Substitutions in a nanobody against a pterin dehydratase

The target is a putative pterin-4-alpha-carbinolamine dehydratase from Actinomycetota. The site combines its N-terminal loop and strands, a glycine-rich loop, and a helical face where acidic residues surround a tyrosine.

Target sequence: MAWTKDGETLRRSIEAPDFPTAILIVDRVAEEAEKMNHHPDIDIRWRTLHFALTTHDAGGLTDLDYRLAERIDEIARSHGA

Starting nanobody: EVQLVESGGGVVQPGGSLRLSCAASGFTVNDYIMSWVRQAPGKGPEWVSSITPGRGLLLYADSVKGRFTISRDNSKNTLYLQMNSLRPEDTALYYCARDIIKNGLVIFDYSSQGTLVTVSS

Structure prediction before any mutation:
């Protein structure tokens, strides 16, 4: 599914090929989030990942939200999702 | 001077297709988040789709996913919206917008006047 903008939140759902791959994607996203000091909400439902991005202390979307969304897509694609 | 000029609106039957264009001058579209927004009669603005700089992350409202495609031609400095499988509820004034970062937030700073799309039998 493509990313959507829901008010001041970017959302996407990603289905991984299997549960271990879903966890690898989460770990890679976590590494990127730490580098950026900007973190997503992550909900893991078996092999489906739901991401939500916003910048709470700015009260809305910032460039960091869009940059992290792009990185999440790149990471997912590199793991077959 | 920043300008956004859109075209391609018109009257189309349900299930039909239209392609909207938004030609930009005064700035490079690939340097900004560019968006399509629509406003149906008597309603507030509804965000439709966005494309980000560079490789271009694509974002879509749930109401248009799978039917609309945003794209950009950097050589023509032009933003596009391909609208397929049009429905009567897609009837609206469609305009394109440029986002900027202001006070840390991503906000619209310029928009076009709009082109009317009417989907009716």
């Amino acid at each position: 599914m493509a990313w959507t903008k829901d008010g001041e939140t970017l959302r996407r759902s990603i289905e991984a090929p299997d549960f271990p791959t879903a966890i690898l994607i989460v770990d890679r996203v976590a590494e990127e989030a730490e580098k950026m000091n900007h973190h997503p909400d992550i909900d893991i439902r078996w092999r489906t990942l739901h991401f939500a991005l916003t910048t709470h202390d700015a009260g809305g979307l910032t460039d960091l939200d869009y940059r992290l969304a792009e990185r999440i897509d790149e990471i997912a694609r590199s793991h077959g999702a | 001077e920043v300008q956004l000029v859109e075209s391609g609106g018109g009257v189309v039957q349900p299930g039909g297709s239209l392609r909207l264009s938004c030609a930009a001058s005064g700035f490079t579209v690939n340097d900004y988040i560019m968006s399509w927004v629509r406003q149906a009669p008597g309603k507030g603005p509804e965000w439709v789709s966005s494309i980000t700089p560079g490789r271009g992350l694509l974002l879509y409202a749930d109401s248009v996913k799978g039917r609309f495609t945003i794209s950009r031609d950097n050589s023509k400095n032009t933003l596009y919206l391909q609208m397929n499988s049009l429905r009567p509820e897609d009837t609206a004034l469609y305009y394109c917008a440029r986002d900027i970062i202001k006070n840390g937030l991503v906000i619209f700073d310029y928009s076009s006047q709009g082109t009317l799309v009417t989907v009716s039998s």

Numbering runs sequentially along each chain and follows no antibody scheme. Every structure here, and the effect of every substitution, is computed rather than measured.

At the start, binder L57 and L59 rest against target W3, while binder I33, L59 and V106 meet target Y66. Binder Y60 and V106 form backbone hydrogen bonds with target W3 and L61, respectively. Each candidate modifies the current lead, initially this nanobody, and its substitutions carry forward only if it ranks higher.

1. Should we expect T28→I/T52→S/K102→R to leave binding intact, or change it? Prediction: Change it, for the worse. Binder T52 only grazes target Y66, and binder T28 and K102 make no lasting contact. The candidate cannot be placed reliably on the target, a setback these sparse contacts do not explain.

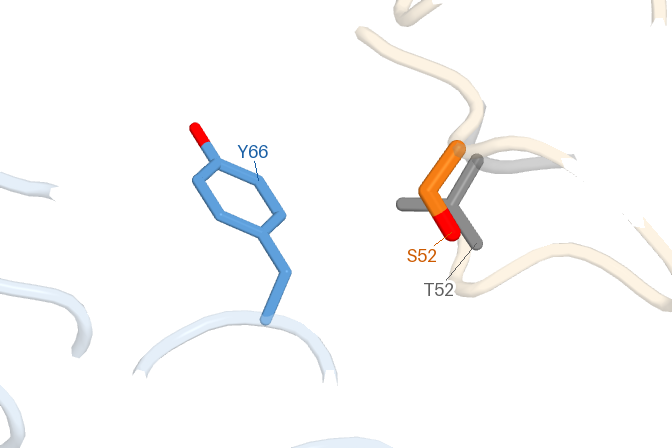
T52→S beside target Y66, with the old side chain gray, the new one orange and the target in blue. Throughout, dashed lines are the polar contacts of just the one model drawn; the discussion ignores those that don't recur across predictions.

2. How is binding affected by L105→V? Prediction: Negatively, and strongly so. Binder L105 lies against target A58 and G60, and with valine no dependable complex emerges. Both side chains are hydrophobic, so leucine's extra reach or shape probably matters against this loop of small residues.

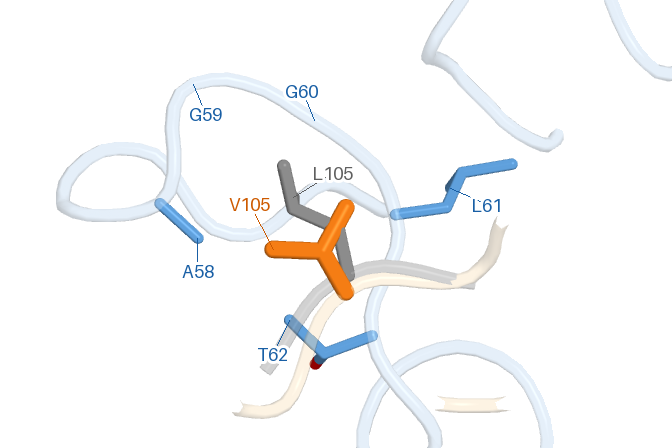
L105→V at the target loop from A58 to T62.

3. How should we rate L57→T/L58→T/L105→K as a modification to binding? Prediction: Very harmful, most likely. Binder L57 contacts target W3, A69 and D73, binder L105 covers the glycine-rich loop, and binder L58 is peripheral. With all three made polar, the binding mode becomes uncertain. Lost hydrophobic packing is a plausible cause, though no single substitution can be blamed.

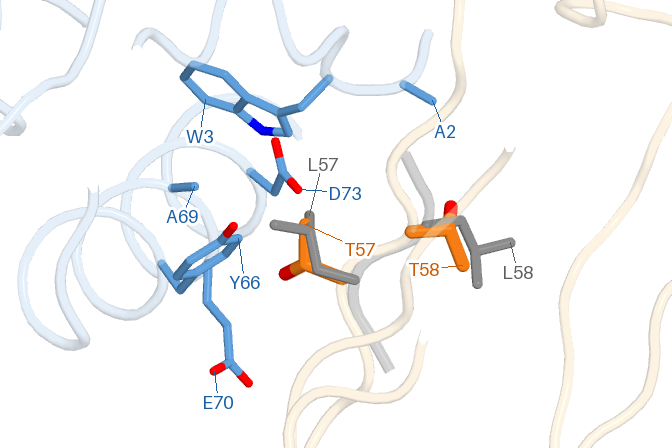
L57→T/L58→T near target A2, W3, A69 and D73.

4. Would you expect V106→N to loosen the binder's hold? Prediction: Yes, it loosens greatly. Binder V106 nestles against target L61, T62 and Y66, whereas the asparagine candidate finds no convincing position. Asparagine could in principle keep the backbone hydrogen bond, so the likelier problem is burying a polar amide where a nonpolar side chain fits.

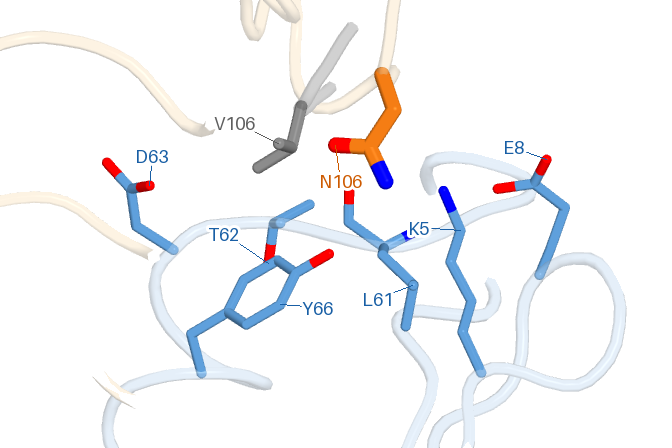
V106→N among target L61, T62, D63 and Y66.

5. Does I33→V/T52→L/R55→E leave binding intact, or change it? Prediction: It changes it, much for the worse. In the current lead, binder I33 and, faintly, T52 touch target Y66, while binder R55 forms a salt bridge with target E74. The new arrangement is unresolved. Glutamate may be repelled by the acidic helix, but the size changes beside the tyrosine could also contribute.

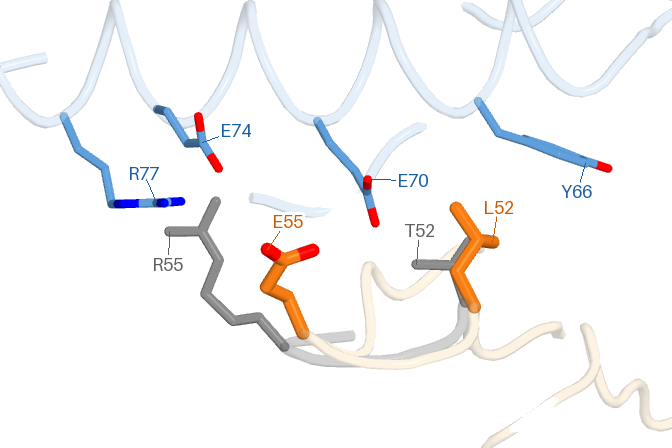
T52→L/R55→E with target Y66, E70, E74 and R77.

6. What does L59→I do to binding? Prediction: It weakens it. Binder L59 fits among target W3, L10 and Y66, and its isomer yields no trustworthy placement. Moving the branch closer to the backbone preserves hydrophobicity, which suggests that this patch is selective about shape.

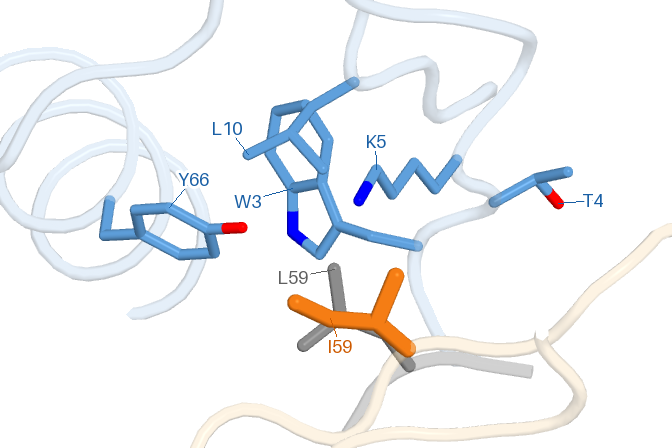
L59→I facing target W3, L10 and Y66.

7. How does R55→L/L58→D/V106→I rate for binding? Prediction: Severely harmful, most likely. The candidate removes the charge that pairs with target E74, adds an acid near target A2 and W3, and enlarges the valine beside target L61 and Y66. Any of these might hurt, and its own contacts cannot be assigned reliably.

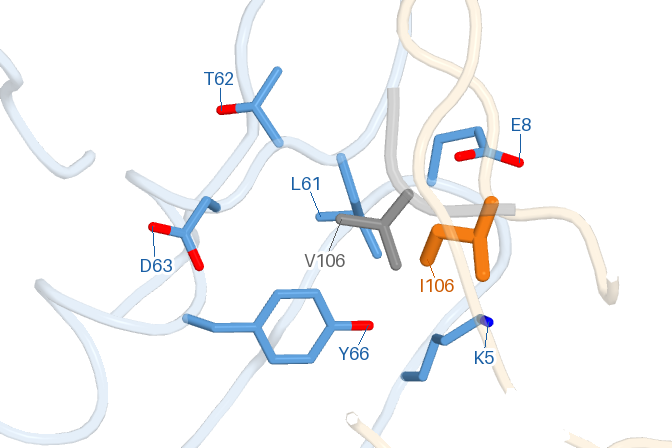
V106→I laid onto the earlier design's pose, near target L61, T62 and Y66.

8. Would R55→E/G104→R/L105→F loosen the hold on the target? Prediction: Yes, by a wide margin. Binder G104 skims target L61 and T62, next to where binder L105 sits. Larger residues may crowd that loop, while the charge reversal at binder 55 would oppose target E74. No clear docking remains to distinguish these explanations.

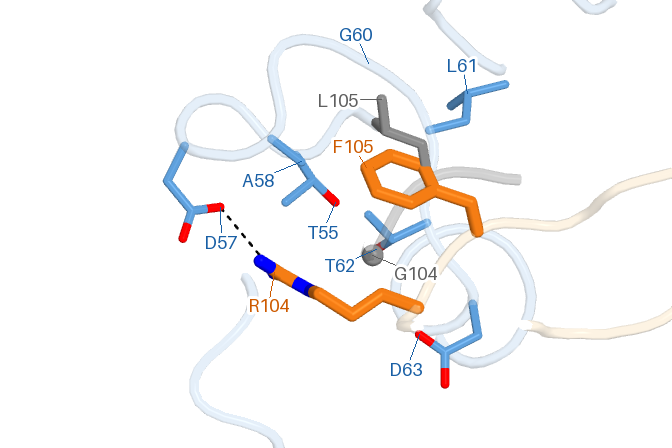
G104→R/L105→F near target A58, G60, L61 and T62.

9. Should we expect F108→E to leave binding intact, or change it? Prediction: Change it, for the better. Neither residue at binder 108 keeps a steady target contact, but binder T52 now settles against target Y66. The benefit may be indirect, perhaps through loop positioning, and the contacts do not establish its cause. This candidate becomes the current lead.

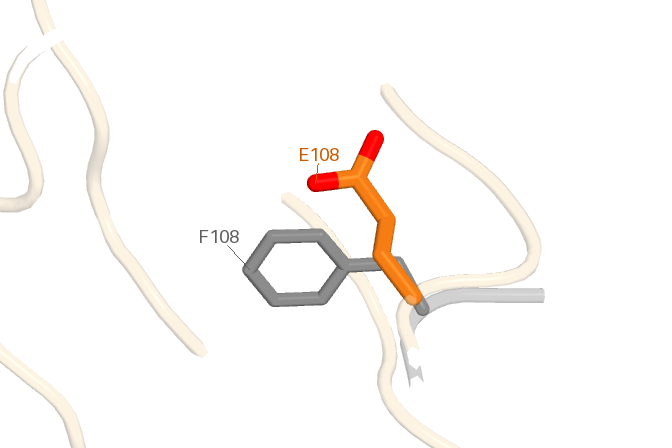
F108→E, with no target residue close enough to draw.

10. How is binding affected by L57→I/G104→M/V106→N? Prediction: Very negatively. In the current lead, binder L57 leans on target W3, binder G104 brushes target L61 to D63, and binder V106 retains its packing. The candidate has no well-defined fit. V106→N is damaging alone in candidate 4 and may suffice here, so we learn little about its companions.

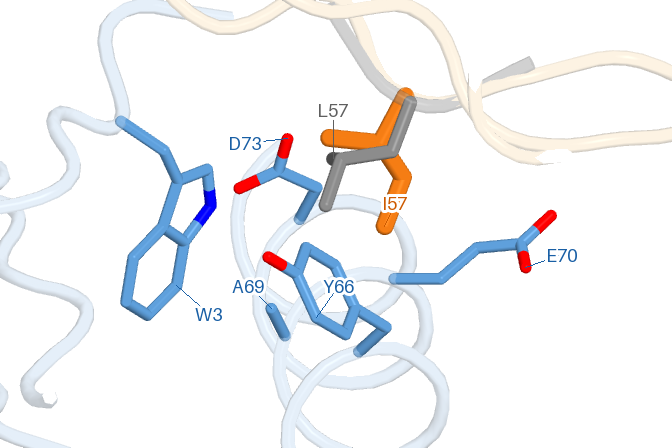
L57→I laid onto the earlier design's pose, near target W3, A69 and D73.

11. How would you rate L105→W as a change to binding? Prediction: Very harmful, most likely. Leucine's packing against target A58 and G60 gives way to an uncertain complex. Since smaller valine and larger tryptophan both fare badly, the loop appears to need a particular fit that extra hydrophobic surface cannot replace.

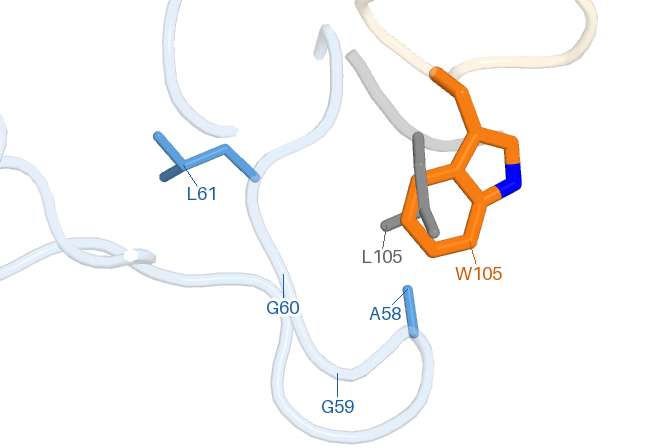
L105→W against target A58, G59, G60 and L61.

12. Do you expect L57→R to loosen the binder's grip? Prediction: Yes, it loosens sharply. Arginine might seem suited to nearby target E70 and D73, but no credible binding geometry results. Binder L57 rests on target W3, and that aromatic ring probably favors a compact nonpolar neighbor here.

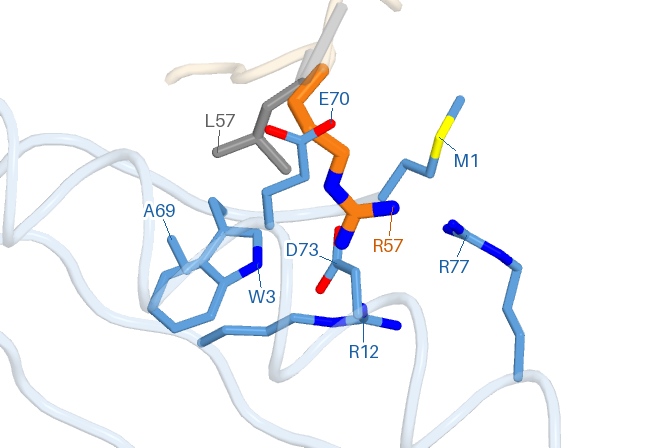
L57→R laid onto the earlier design's pose, near target W3, E70 and D73.

13. Will R55→K/L57→S leave binding intact, or change it? Prediction: Change it, greatly for the worse. Binder R55 only just reaches target E70 in the current lead, and lysine preserves its charge. Serine, however, removes most of the side chain that meets target W3. That is the likelier cause, although the candidate's placement is too doubtful to show it.

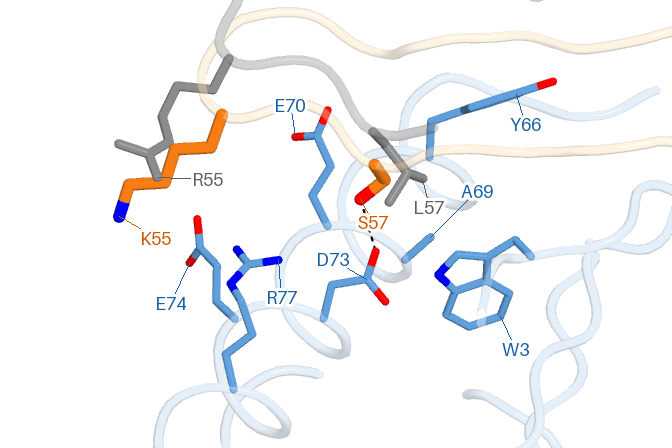
R55→K/L57→S with target W3, E70, D73 and E74.

14. How does binding respond to L58→D/L59→D? Prediction: Very negatively. Binder L58 has only glancing contact with target W3, but binder L59 sits within the cluster of target W3, L10 and Y66. The acidic candidate lacks a reliable pose, plausibly because stripping water from a carboxylate in that cluster is costly.

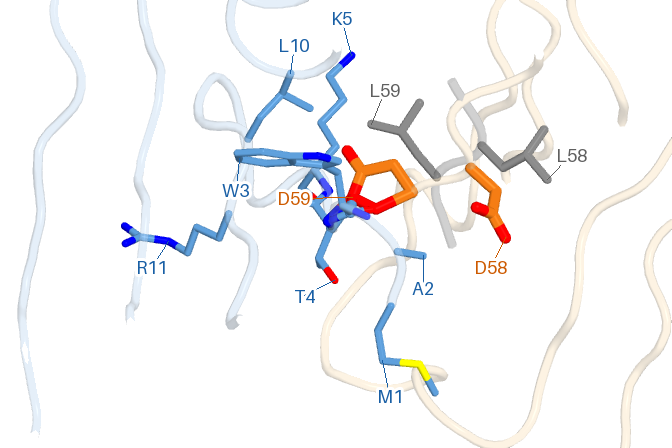
L58→D/L59→D near target A2, W3 and L10.

15. How should we rate P53→G/R55→K/L58→M for binding? Prediction: Beneficial, most likely. Where arginine only brushes target E70, binder K55 lies along target E70 and E74 and forms a salt bridge with the latter. Binder G53 gains a light touch on target E70, and binder M58 stays peripheral. Replacing rigid proline may help lysine reach the acids, but their contributions are not separated. All three substitutions enter the current lead.

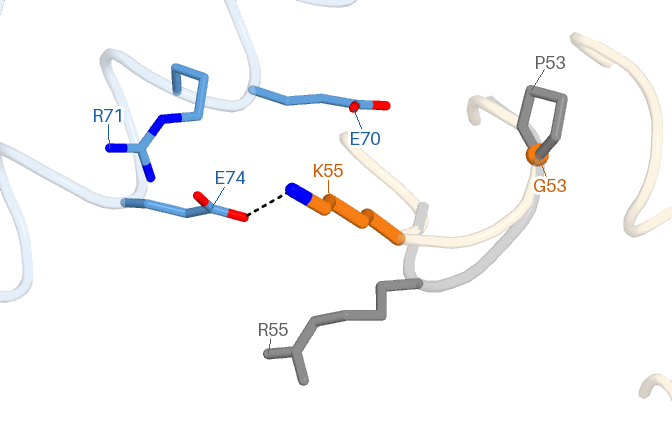
P53→G/R55→K beside target E70, R71 and E74.

16. Would you expect G54→K/I101→V to loosen the hold? Prediction: No, it tightens it. Binder V101 meets target D63 as isoleucine does, and binder 54 has no stable contact before or after. Elsewhere, binder G104 gains a backbone-to-backbone hydrogen bond with target D63, while binder T52 loses its packing against target Y66. Smaller valine may let the loop settle, or lysine may complement the acidic surface from a distance. Both pass into the current lead.

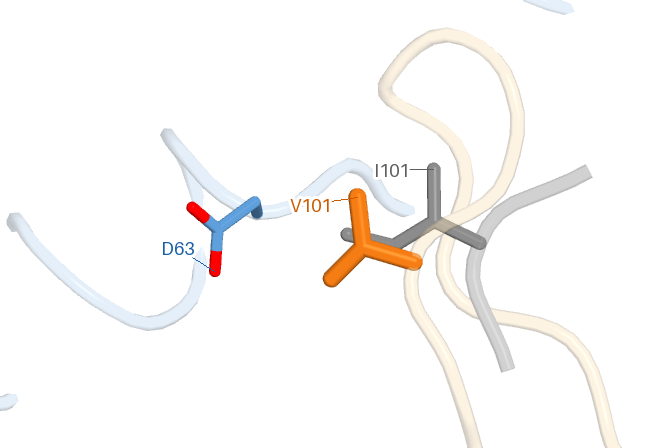
I101→V next to target D63.

17. Should T52→K/L57→Y leave binding intact, or change it? Prediction: Change it, much for the worse. Binder T52 now hydrogen-bonds to target E70, and binder L57 fits against target W3, A69, E70 and D73. The candidate cannot be positioned with confidence. Both replacements are larger, so crowding may outweigh any attraction between lysine and the acids.

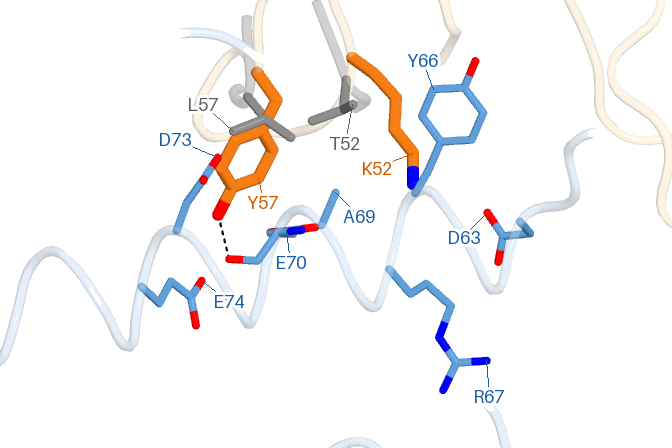
T52→K/L57→Y near target Y66, A69, E70 and D73.

18. How is binding affected by K55→H/L59→N/G104→R? Prediction: Negatively, and heavily so. Mostly neutral histidine would weaken the pairing with target E74, and asparagine would bring polarity among target W3, L10 and Y66. Arginine might also disturb the glycine backbone that bonds to target D63. With three changes and no dependable complex, the blame cannot be divided.

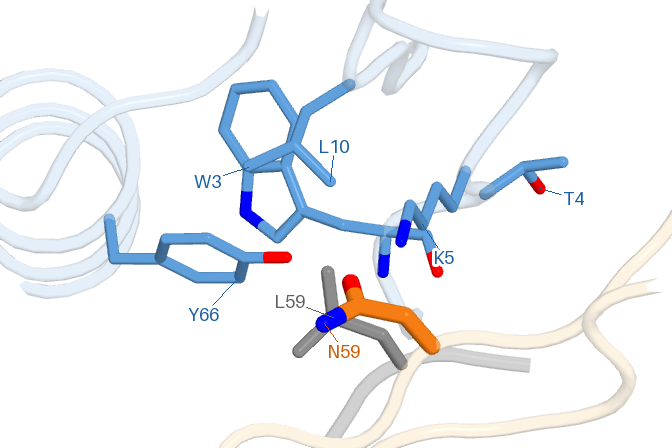
L59→N among target W3, L10 and Y66.

19. How does M58→L rate as a modification to binding? Prediction: Neutral, most likely. Methionine grazes target W3, and leucine touches target A2 and W3 just as lightly. This reversal suggests that the gain in candidate 15 comes from P53→G, R55→K or both. The current lead keeps M58.

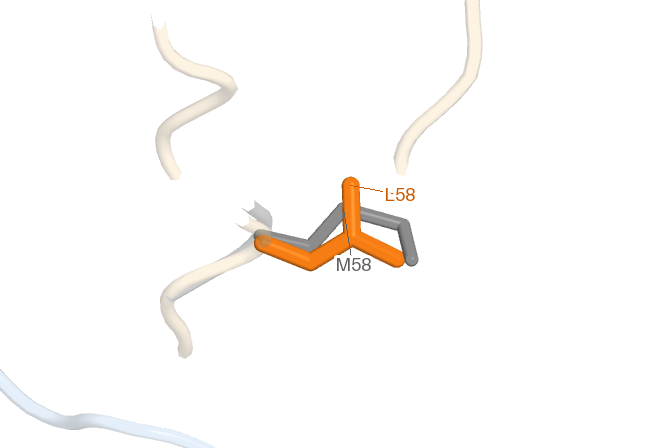
M58→L, with no target residue near enough to show.

The best design overall is candidate 16, which carries P53→G/G54→K/R55→K/L58→M/I101→V/F108→E. It ranks far above the starting nanobody, and its interface is predicted with confidence.

Final sequence: EVQLVESGGGVVQPGGSLRLSCAASGFTVNDYIMSWVRQAPGKGPEWVSSITGKKGLMLYADSVKGRFTISRDNSKNTLYLQMNSLRPEDTALYYCARDIVKNGLVIEDYSSQGTLVTVSS

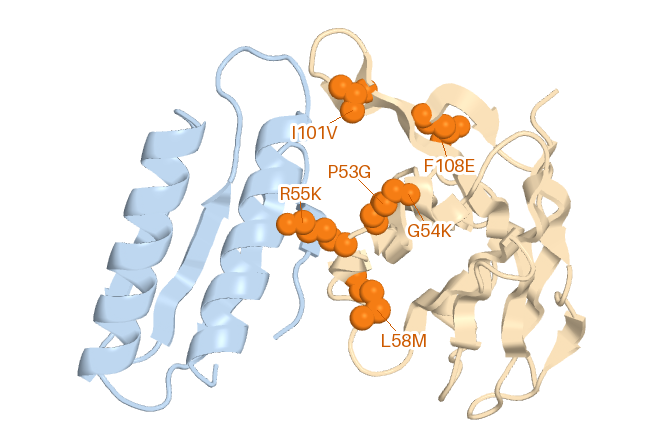
The whole final complex, with the target pale blue, the binder pale orange and side chains that differ from the start as orange spheres.

What, then, does this target want from a binder? The predictions favor closely fitted aliphatic side chains: leucines at binder 57 and 59 around target W3, leucine at binder 105 on the glycine-rich loop, and valine at binder 106 beside target Y66, which binder I33 also contacts. Backbone hydrogen bonds from binder Y60, G104 and V106 accompany that packing. Binder W47, Y60 and K65 engage the target's N-terminal segment, though no candidate tests them.

Along the acidic helix, the favored design has binder T52 bonding to target E70, binder K55 pairing with target E74, and binder V101 against target D63. Support for these, and for binder G53 and K54, comes only from combined substitutions. Binder 58 accepts leucine or methionine, and glutamate is preferred to phenylalanine at binder 108 despite making no steady contact.

The predictions argue against polar or charged replacements at binder 57, 59, 105 and 106, and even against the nonpolar changes of shape tried at 59 and 105. Less directly, they discourage losing the positive charge at binder 55 or adding bulk at binder 52 and 104.